# A nanobody against a bacterial Cox17-like copper metallochaperone

The surface covered by this nanobody comprised several methionine-rich strands and an adjoining proline-containing loop, with a few charged residues among the nonpolar ones. It belonged to the target, a Cox17-like copper metallochaperone from Xanthomonadales.

Target sequence: MNVALLRGLAVALSLMAGTEVHAAGRLTVEDAWIRAAPPGAMMLAGYMVLGNAGDAPVVLAAADSDAFGEVSMHRTVEEHGVARMRPLERVSVAPGQRVVFAPGGMHLMLMQPKRALHAGDRVTIRLMQTDGAATPVEFAVR

Starting nanobody sequence: QVQLQESGGGLVQAGGSLRLSCAASGNTRIIVVMGWYRQAPGKEREFVAAITDGGTTNYADSVKGRFTISRDNAKNTVYLQMNSLKPEDTAVYYCASNFGEYWGQGTQVTVSS

A model of the two together, with the target as the first chain:
């Protein structure tokens, strides 16, 4: 007389090693541009709008580019009635924050260009975070 | 807005000297770099010299040792002392600020042999 098929279901309760969802920053960059300058200029300025589409802060610590000898972040401040450029060693972008680099404020200082840059040219600048991430960004020369 | 006005151009014999001035007006509280550029007939505008708010200077190779840029922050004025002038220095000289955001109208420098 028939015996019912019993397949032993060994539910291995493997604790799935939880794939922890870590809070992570996600740098975004908009409106990246470089002001065109005549041949021989030793310093140019770059501008951009930084954002963070993640849920943890992004901290920029450096920038570089094959098109320049040096790239650094600066801001303009007024001290004793005089405009000054002060280096920015770090720029933090909180989740949902916009950080604006614009004329008269924060800028990339682009030193020792390795070639002439004319309006319509494209230049890649890498933005480097404290956690080791690097974001290549295309800048339009205007 | 920033306005830039050059002065001090003119005719000078080779080997002579000339001093250009550039006075800034308007929203000068944002000016952190000032410089000089020049354009000879039929050529592109080219860099001559620049000075930062901290006093750091840069010069084109063709003018090093002959030209000196200086700045008077109290007057919002930059100067270009041009010594040992050559016919090749003949150009319209333009003042510019903040990486080329603002430009003056230019002043003619003519160096005769």
């Amino acid at each position: 007389m028939n015996v019912a098929l019993l397949r032993g279901l060994a539910v291995a309760l493997s604790l799935m090693a939880g794939t922890e969802v870590h809070a992570a920053g996600r740098l975004t960059v908009e409106d990246a541009w470089i002001r065109a300058a005549p041949p021989g200029a030793m310093m140019l300025a770059g501008y951009m709008v930084l954002g963070n589409a993640g849920d943890a802060p992004v901290v920029l610590a450096a920038a570089d580019s094959d098109a320049f000898g040096e790239v650094s972040m600066h801001r303009t401040v007024e001290e004793h009635g005089v405009a000054r450029m002060r280096p920015l060693e770090r720029v933090s972008v909180a989740p949902g924050q916009r950080v604006v680099f614009a004329p008269g404020g924060m800028h990339l200082m682009l030193m020792q260009p390795k070639r002439a840059l004319h309006a319509g040219d494209r230049v890649t600048i890498r933005l480097m975070q404290t956690d080791g991430a690097a974001t290549p960004v295309e800048f339009a020369v205007r | 807005q920033v306005q830039l006005q050059e002065s001090g151009g003119g005719l000078v014999q080779a080997g002579g000297s000339l001093r250009l001035s550039c006075a800034a007006s308007g929203n000068t509280r944002i000016i952190v770099v000032m410089g000089w550029y020049r354009q000879a007939p039929g050529k592109e505008r080219e860099f001559v010299a620049a000075i930062t708010d901290g006093g750091t200077t840069n010069y084109a190779d063709s003018v090093k040792g002959r030209f000196t840029i200086s700045r008077d922050n109290a007057k919002n004025t930059v100067y270009l002392q041009m010594n040992s002038l050559k016919p090749e220095d003949t150009a319209v000289y333009y003042c510019a600020s903040n990486f080329g955001e603002y430009w003056g109208q230019g002043t003619q420098v003519t160096v005769s042999s």

Residues were numbered sequentially along each chain, without an antibody scheme. All structures and effects on binding were computed, not measured. Every substitution was made in the nanobody, on the best design so far.

Candidate 1 combined R29Y, V32I and N98Q. In CDR1, Arg29 had rested against target Glu78, and Val32 against target Thr76, Ala83, Arg84 and Met85; Asn98 in CDR3 had grazed target Arg35. The variant showed much poorer predicted binding and could not be placed reliably on the target. Isoleucine may have crowded the valine's site, but the three effects could not be separated.

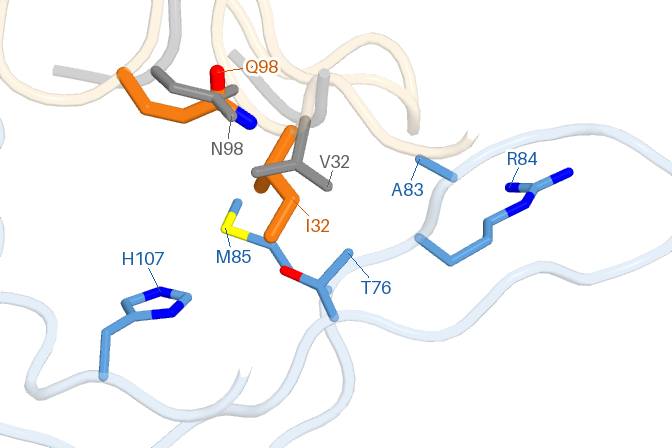
V32I and N98Q overlaid on the earlier pose, with old side chains gray, new ones orange and target residues, including Thr76, Ala83 and Met85, blue. These views use one predicted model apiece and draw its polar contacts as dashes; the description keeps to bonds found in a majority of the models.

Candidate 2 carried I30H, V32Y and N58M. Besides replacing Val32, it altered Ile30 in CDR1, which had brushed target Thr76, Ala83 and Gly104, and Asn58 in CDR2, which had met target Met42. The predicted consequence for complex formation was a large loss, and no dependable pose emerged. A second enlargement of Val32 hinted at limited room there, without proving it.

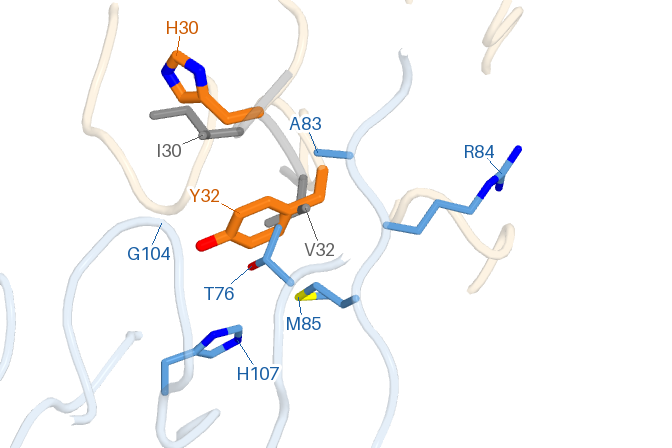
V32Y and I30H with target Thr76, Ala83, Met85 and Gly104.

Candidate 3 paired R29L with N58F, replacing the arginine beside target Glu78 and the asparagine on target Met42. Introducing them brought an improvement in predicted binding, and both were carried forward. Leu29 kept target Glu78 and added Gly81, while Phe58 lay against target Met42, Met43 and Met111. Aromatic rings pack well against methionine's polarizable sulfur, a plausible source of the gain, although the leucine could also have contributed.

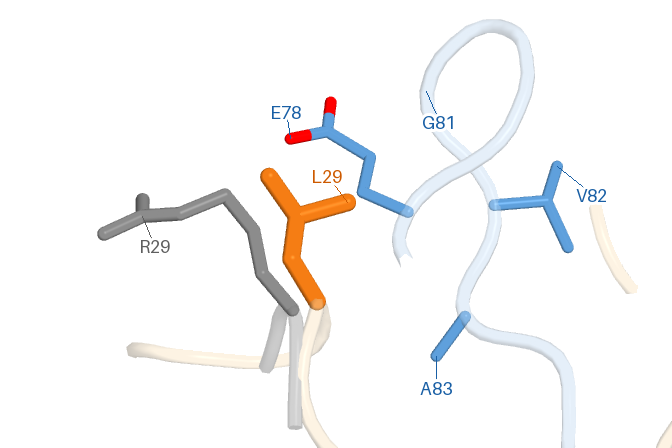
R29L with target Glu78, Gly81, Val82 and Ala83.

Candidate 4 made the single substitution E101R in CDR3, where the glutamate had lain against target Arg35. The bottom line was far poorer predicted binding. Arg101 touched target Arg35 and Pro103, putting two positive charges close together. Exchanging attraction for repulsion probably hurt, at least in this version of the loop.

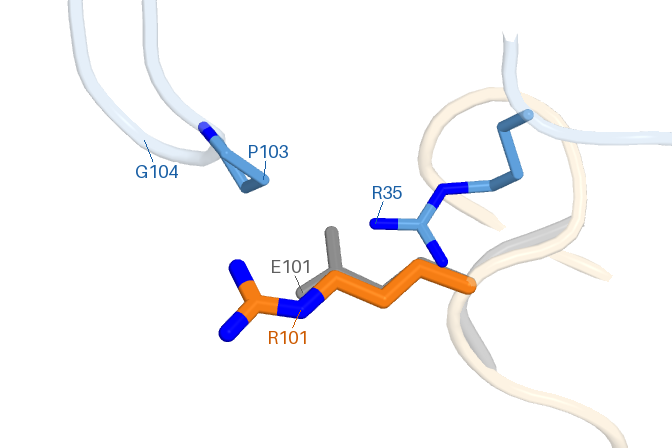
E101R with target Arg35, Pro103 and Gly104.

Candidate 5 joined D53Q to G100L. Asp53 in CDR2 had packed against target Arg84 and Met85, with a backbone-mediated hydrogen bond to each; Gly100 in CDR3 had scarcely reached target Arg35. The variant showed poorer predicted binding. Gln53 lost those bonds and moved to target Val82, and Leu100 met target Ala37. Nanobody Thr52 and Trp103 also parted from target Met43 and Pro38, respectively. The lost hydrogen bonds seemed the likeliest cost.

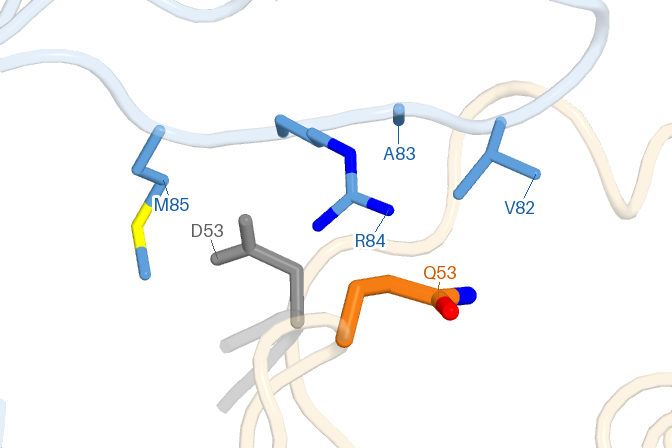
D53Q with target Val82, Ala83, Arg84 and Met85.

Candidate 6 introduced L29E and F99N. Leu29 had touched target Glu78 and Gly81, and Phe99 in CDR3 had sat among target Met43, Leu44, Ala45 and His107. The computed effect on complex formation was a severe loss, leaving the binding mode unresolved. Removing the ring from a largely nonpolar site, placing an acid beside target Glu78, or both could have been responsible.

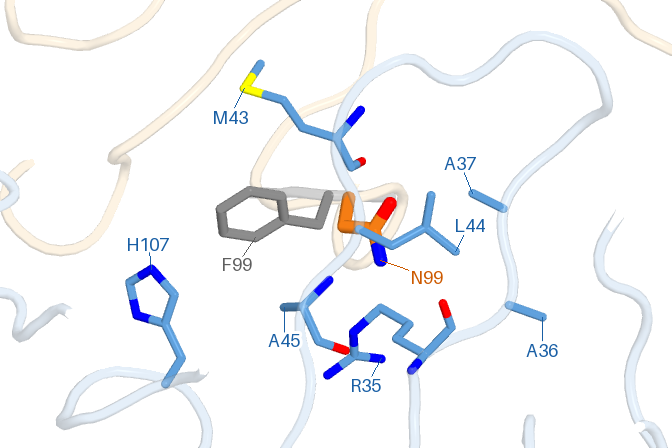
F99N overlaid on the earlier pose, with target Met43, Leu44, Ala45 and His107.

Candidate 7 brought together I31G, G100L and E101R. Ile31 in CDR1 had skimmed target Ala83, Gly100 had skimmed target Arg35, and Glu101 had packed against that same arginine. With all three came an improvement in predicted binding, and this became the best design so far. Gly31 made no consistent contact, Leu100 covered target Ala37, and Arg101 again met target Arg35 and Pro103. Nanobody Leu29, Tyr37 and Phe99 gained target Ala83, Ala41 and Met85, respectively, while Val32 lost target Thr76. Two of these substitutions had appeared in poorer candidates, and the like charges remained close. Perhaps the glycine and leucine let the loops settle so that broader packing outweighed the repulsion.

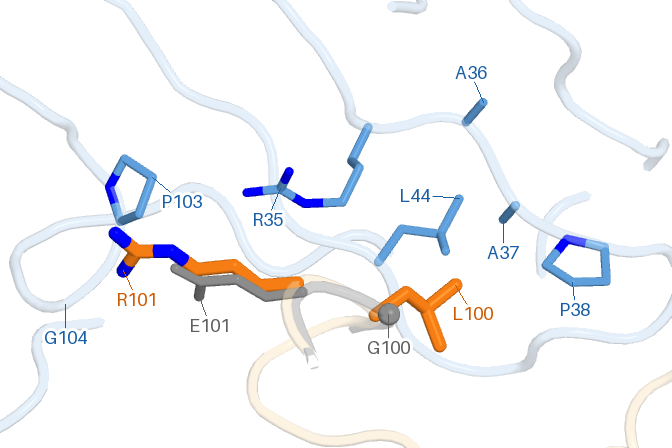
E101R and G100L with target Arg35, Ala37, Pro38 and Pro103.

Candidate 8 carried G54D and L100I. Gly54 in CDR2 had had no regular partner, whereas Leu100 had rested on target Ala37. On balance, predicted binding was about the same, and neither substitution was kept. Asp54 found no partner either, Ile100 only grazed target Arg35, and nanobody Tyr37 lost target Ala41. The two alanine contacts therefore appeared to matter little.

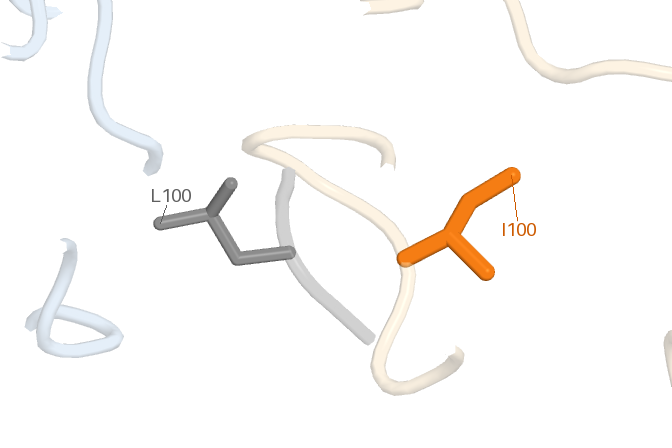
L100I, with the earlier nanobody overlaid on the new pose and no target residue near enough to draw.

Candidate 9 combined V33I, F58I and R101Y. Val33 in CDR1 had touched target Met43 and Met85; Phe58, target Met42, Met43 and Met111; and Arg101, target Arg35 and Pro103. The variant showed far poorer predicted binding, with no trustworthy placement. Disturbed packing on the methionines was one possible cause, and loss of Arg101 another.

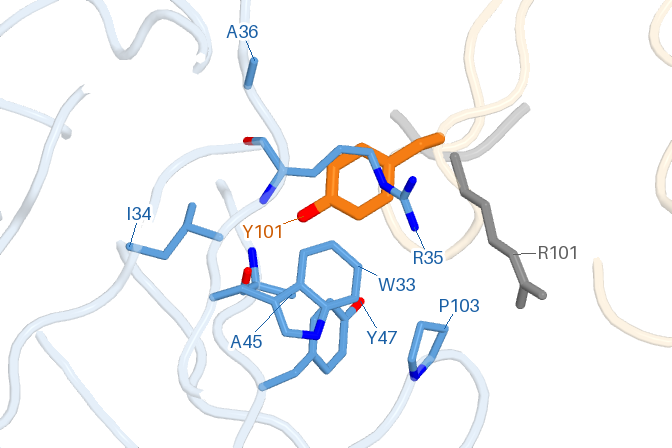
R101Y overlaid on the earlier pose, with target Trp33, Arg35, Tyr47 and Pro103.

Candidate 10 paired T28Y with D53W. Thr28 in CDR1 had just reached target Gly81, and Asp53 had hydrogen-bonded to target Arg84 and Met85. For complex formation, the predicted consequence was a heavy loss, and the pose became uncertain. A bulky indole probably could not reproduce the aspartate's close polar fit, though the tyrosine may have added to the cost.

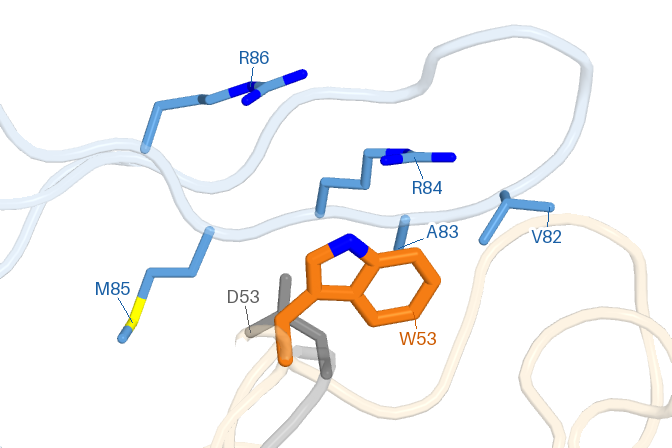
D53W with target Val82, Arg84, Met85 and Arg86.

Candidate 11 contained L29I, T52S and R101F. Leu29 had spanned target Glu78, Gly81, Val82 and Ala83, Thr52 in CDR2 had touched target Met43, and Arg101 had adjoined target Arg35 and Pro103. Introducing the three produced a steep decline in predicted binding. Without a reliable model of the complex, contacts could not explain the result.

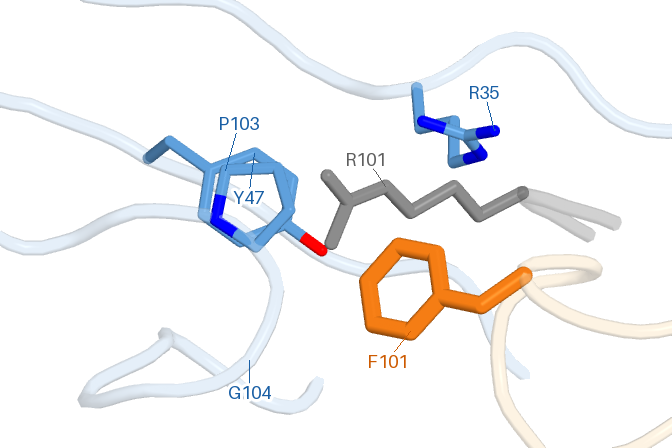
R101F with target Arg35, Tyr47, Pro103 and Gly104.

Candidate 12 isolated R101F, replacing only the arginine beside target Arg35 and Pro103. The upshot was much poorer predicted binding. Phe101 retained target Arg35 alone, nanobody Val32 lost target Ala83, and Asp53 lost its backbone hydrogen bond to target Arg84. Despite its charge, Arg101 had apparently helped seat the nanobody in a way that supported the other loops.

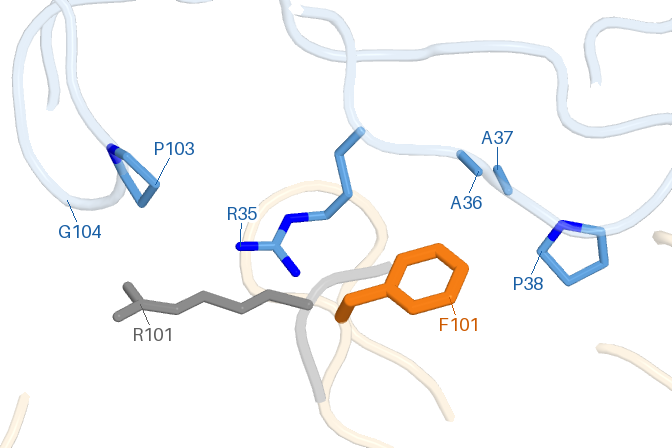
R101F with target Arg35, Ala37, Pro38 and Pro103.

Candidate 13 made V33R, at the valine lying against target Met43 and Met85. The variant showed sharply poorer predicted binding and had no well-defined pose. A long, charged side chain was probably both too large for this nonpolar site and costly to remove from water.

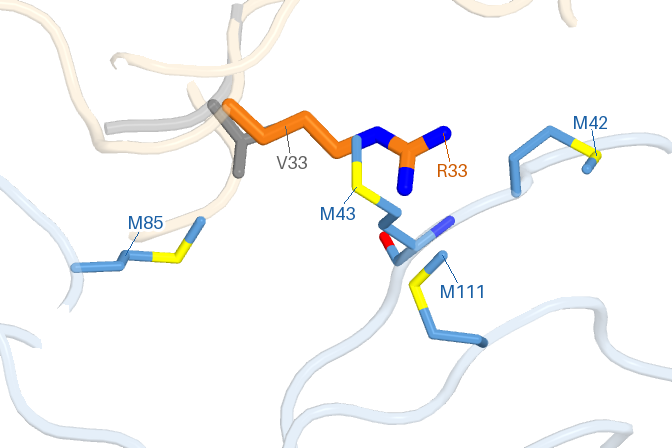
V33R overlaid on the earlier pose, with target Met42, Met43, Met85 and Met111.

Candidate 14 made N98D in CDR3, where the asparagine by then had no persistent target contact. The predicted consequence for complex formation was a gain, and the substitution was kept. Asp98 merely brushed target Gly104, too little to explain the result. Its negative charge may have eased the repulsion between nanobody Arg101 and target Arg35.

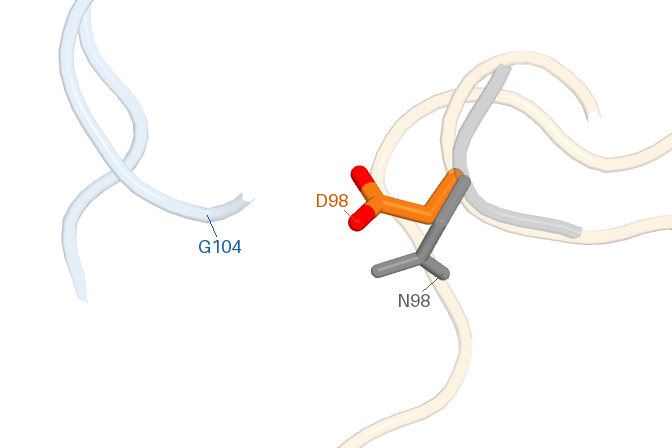
N98D with target Gly104.

Candidate 15 tested D53Q alone, at the aspartate bonded to target Arg84 and Met85. Introducing it led to a decline in predicted binding. Gln53 lost both hydrogen bonds and only skimmed target Ala83, Arg84 and Met85, while nanobody Leu29 came away from target Glu78, Gly81 and Val82. The short, acidic aspartate thus seemed to anchor the nanobody along this strand.

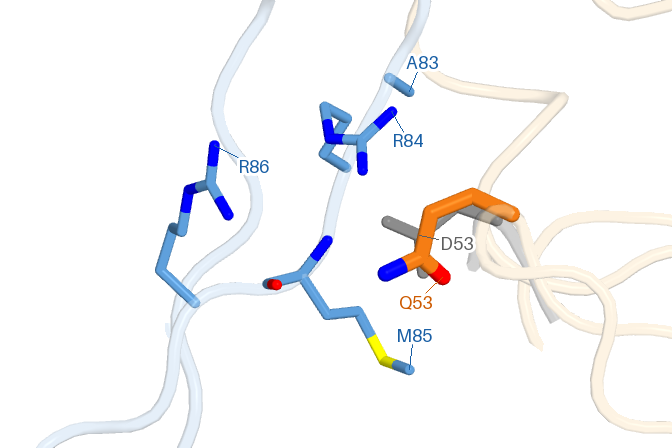
D53Q with target Ala83, Arg84, Met85 and Arg86.

The best design overall was candidate 14, which carried R29L, I31G, N58F, N98D, G100L and E101R and was predicted to bind far better than the starting nanobody.

Final sequence: QVQLQESGGGLVQAGGSLRLSCAASGNTLIGVVMGWYRQAPGKEREFVAAITDGGTTFYADSVKGRFTISRDNAKNTVYLQMNSLKPEDTAVYYCASDFLRYWGQGTQVTVSS

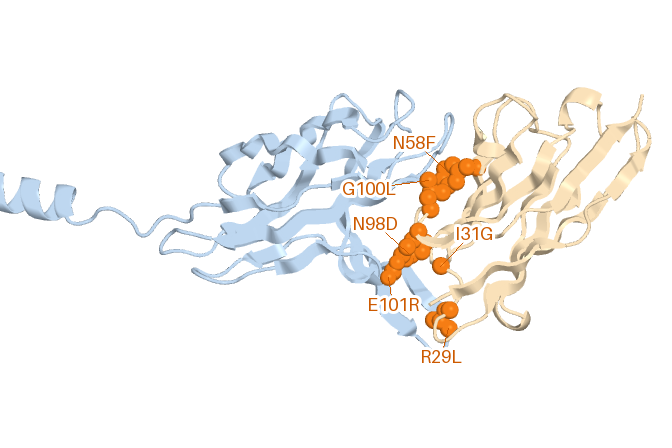
The final complex, with the target pale blue, the nanobody pale orange and the substituted side chains as orange spheres.

The predictions favored a binder that covered the target's methionines with nonpolar side chains: aromatic rings at positions 58 and 99, and compact valines at 32 and 33. They also favored aspartate at 53 for hydrogen bonding to target Arg84 and Met85, with leucine at 29 packed nearby. Framework residues Tyr37, Glu44, Arg45, Phe47 and Trp103 held the target loop from Pro38 to Met42, but were never varied. In CDR3, aspartate was preferred at 98, leucine and isoleucine served about equally at 100, and arginine at 101 was favored only in company with Gly31 and Leu100. The clearest things to avoid were arginine at 33, glutamine at 53 and phenylalanine in place of Arg101. Combined substitutions argued, less firmly, against extra bulk at 32 or 53 and against removing the rings at 58 and 99.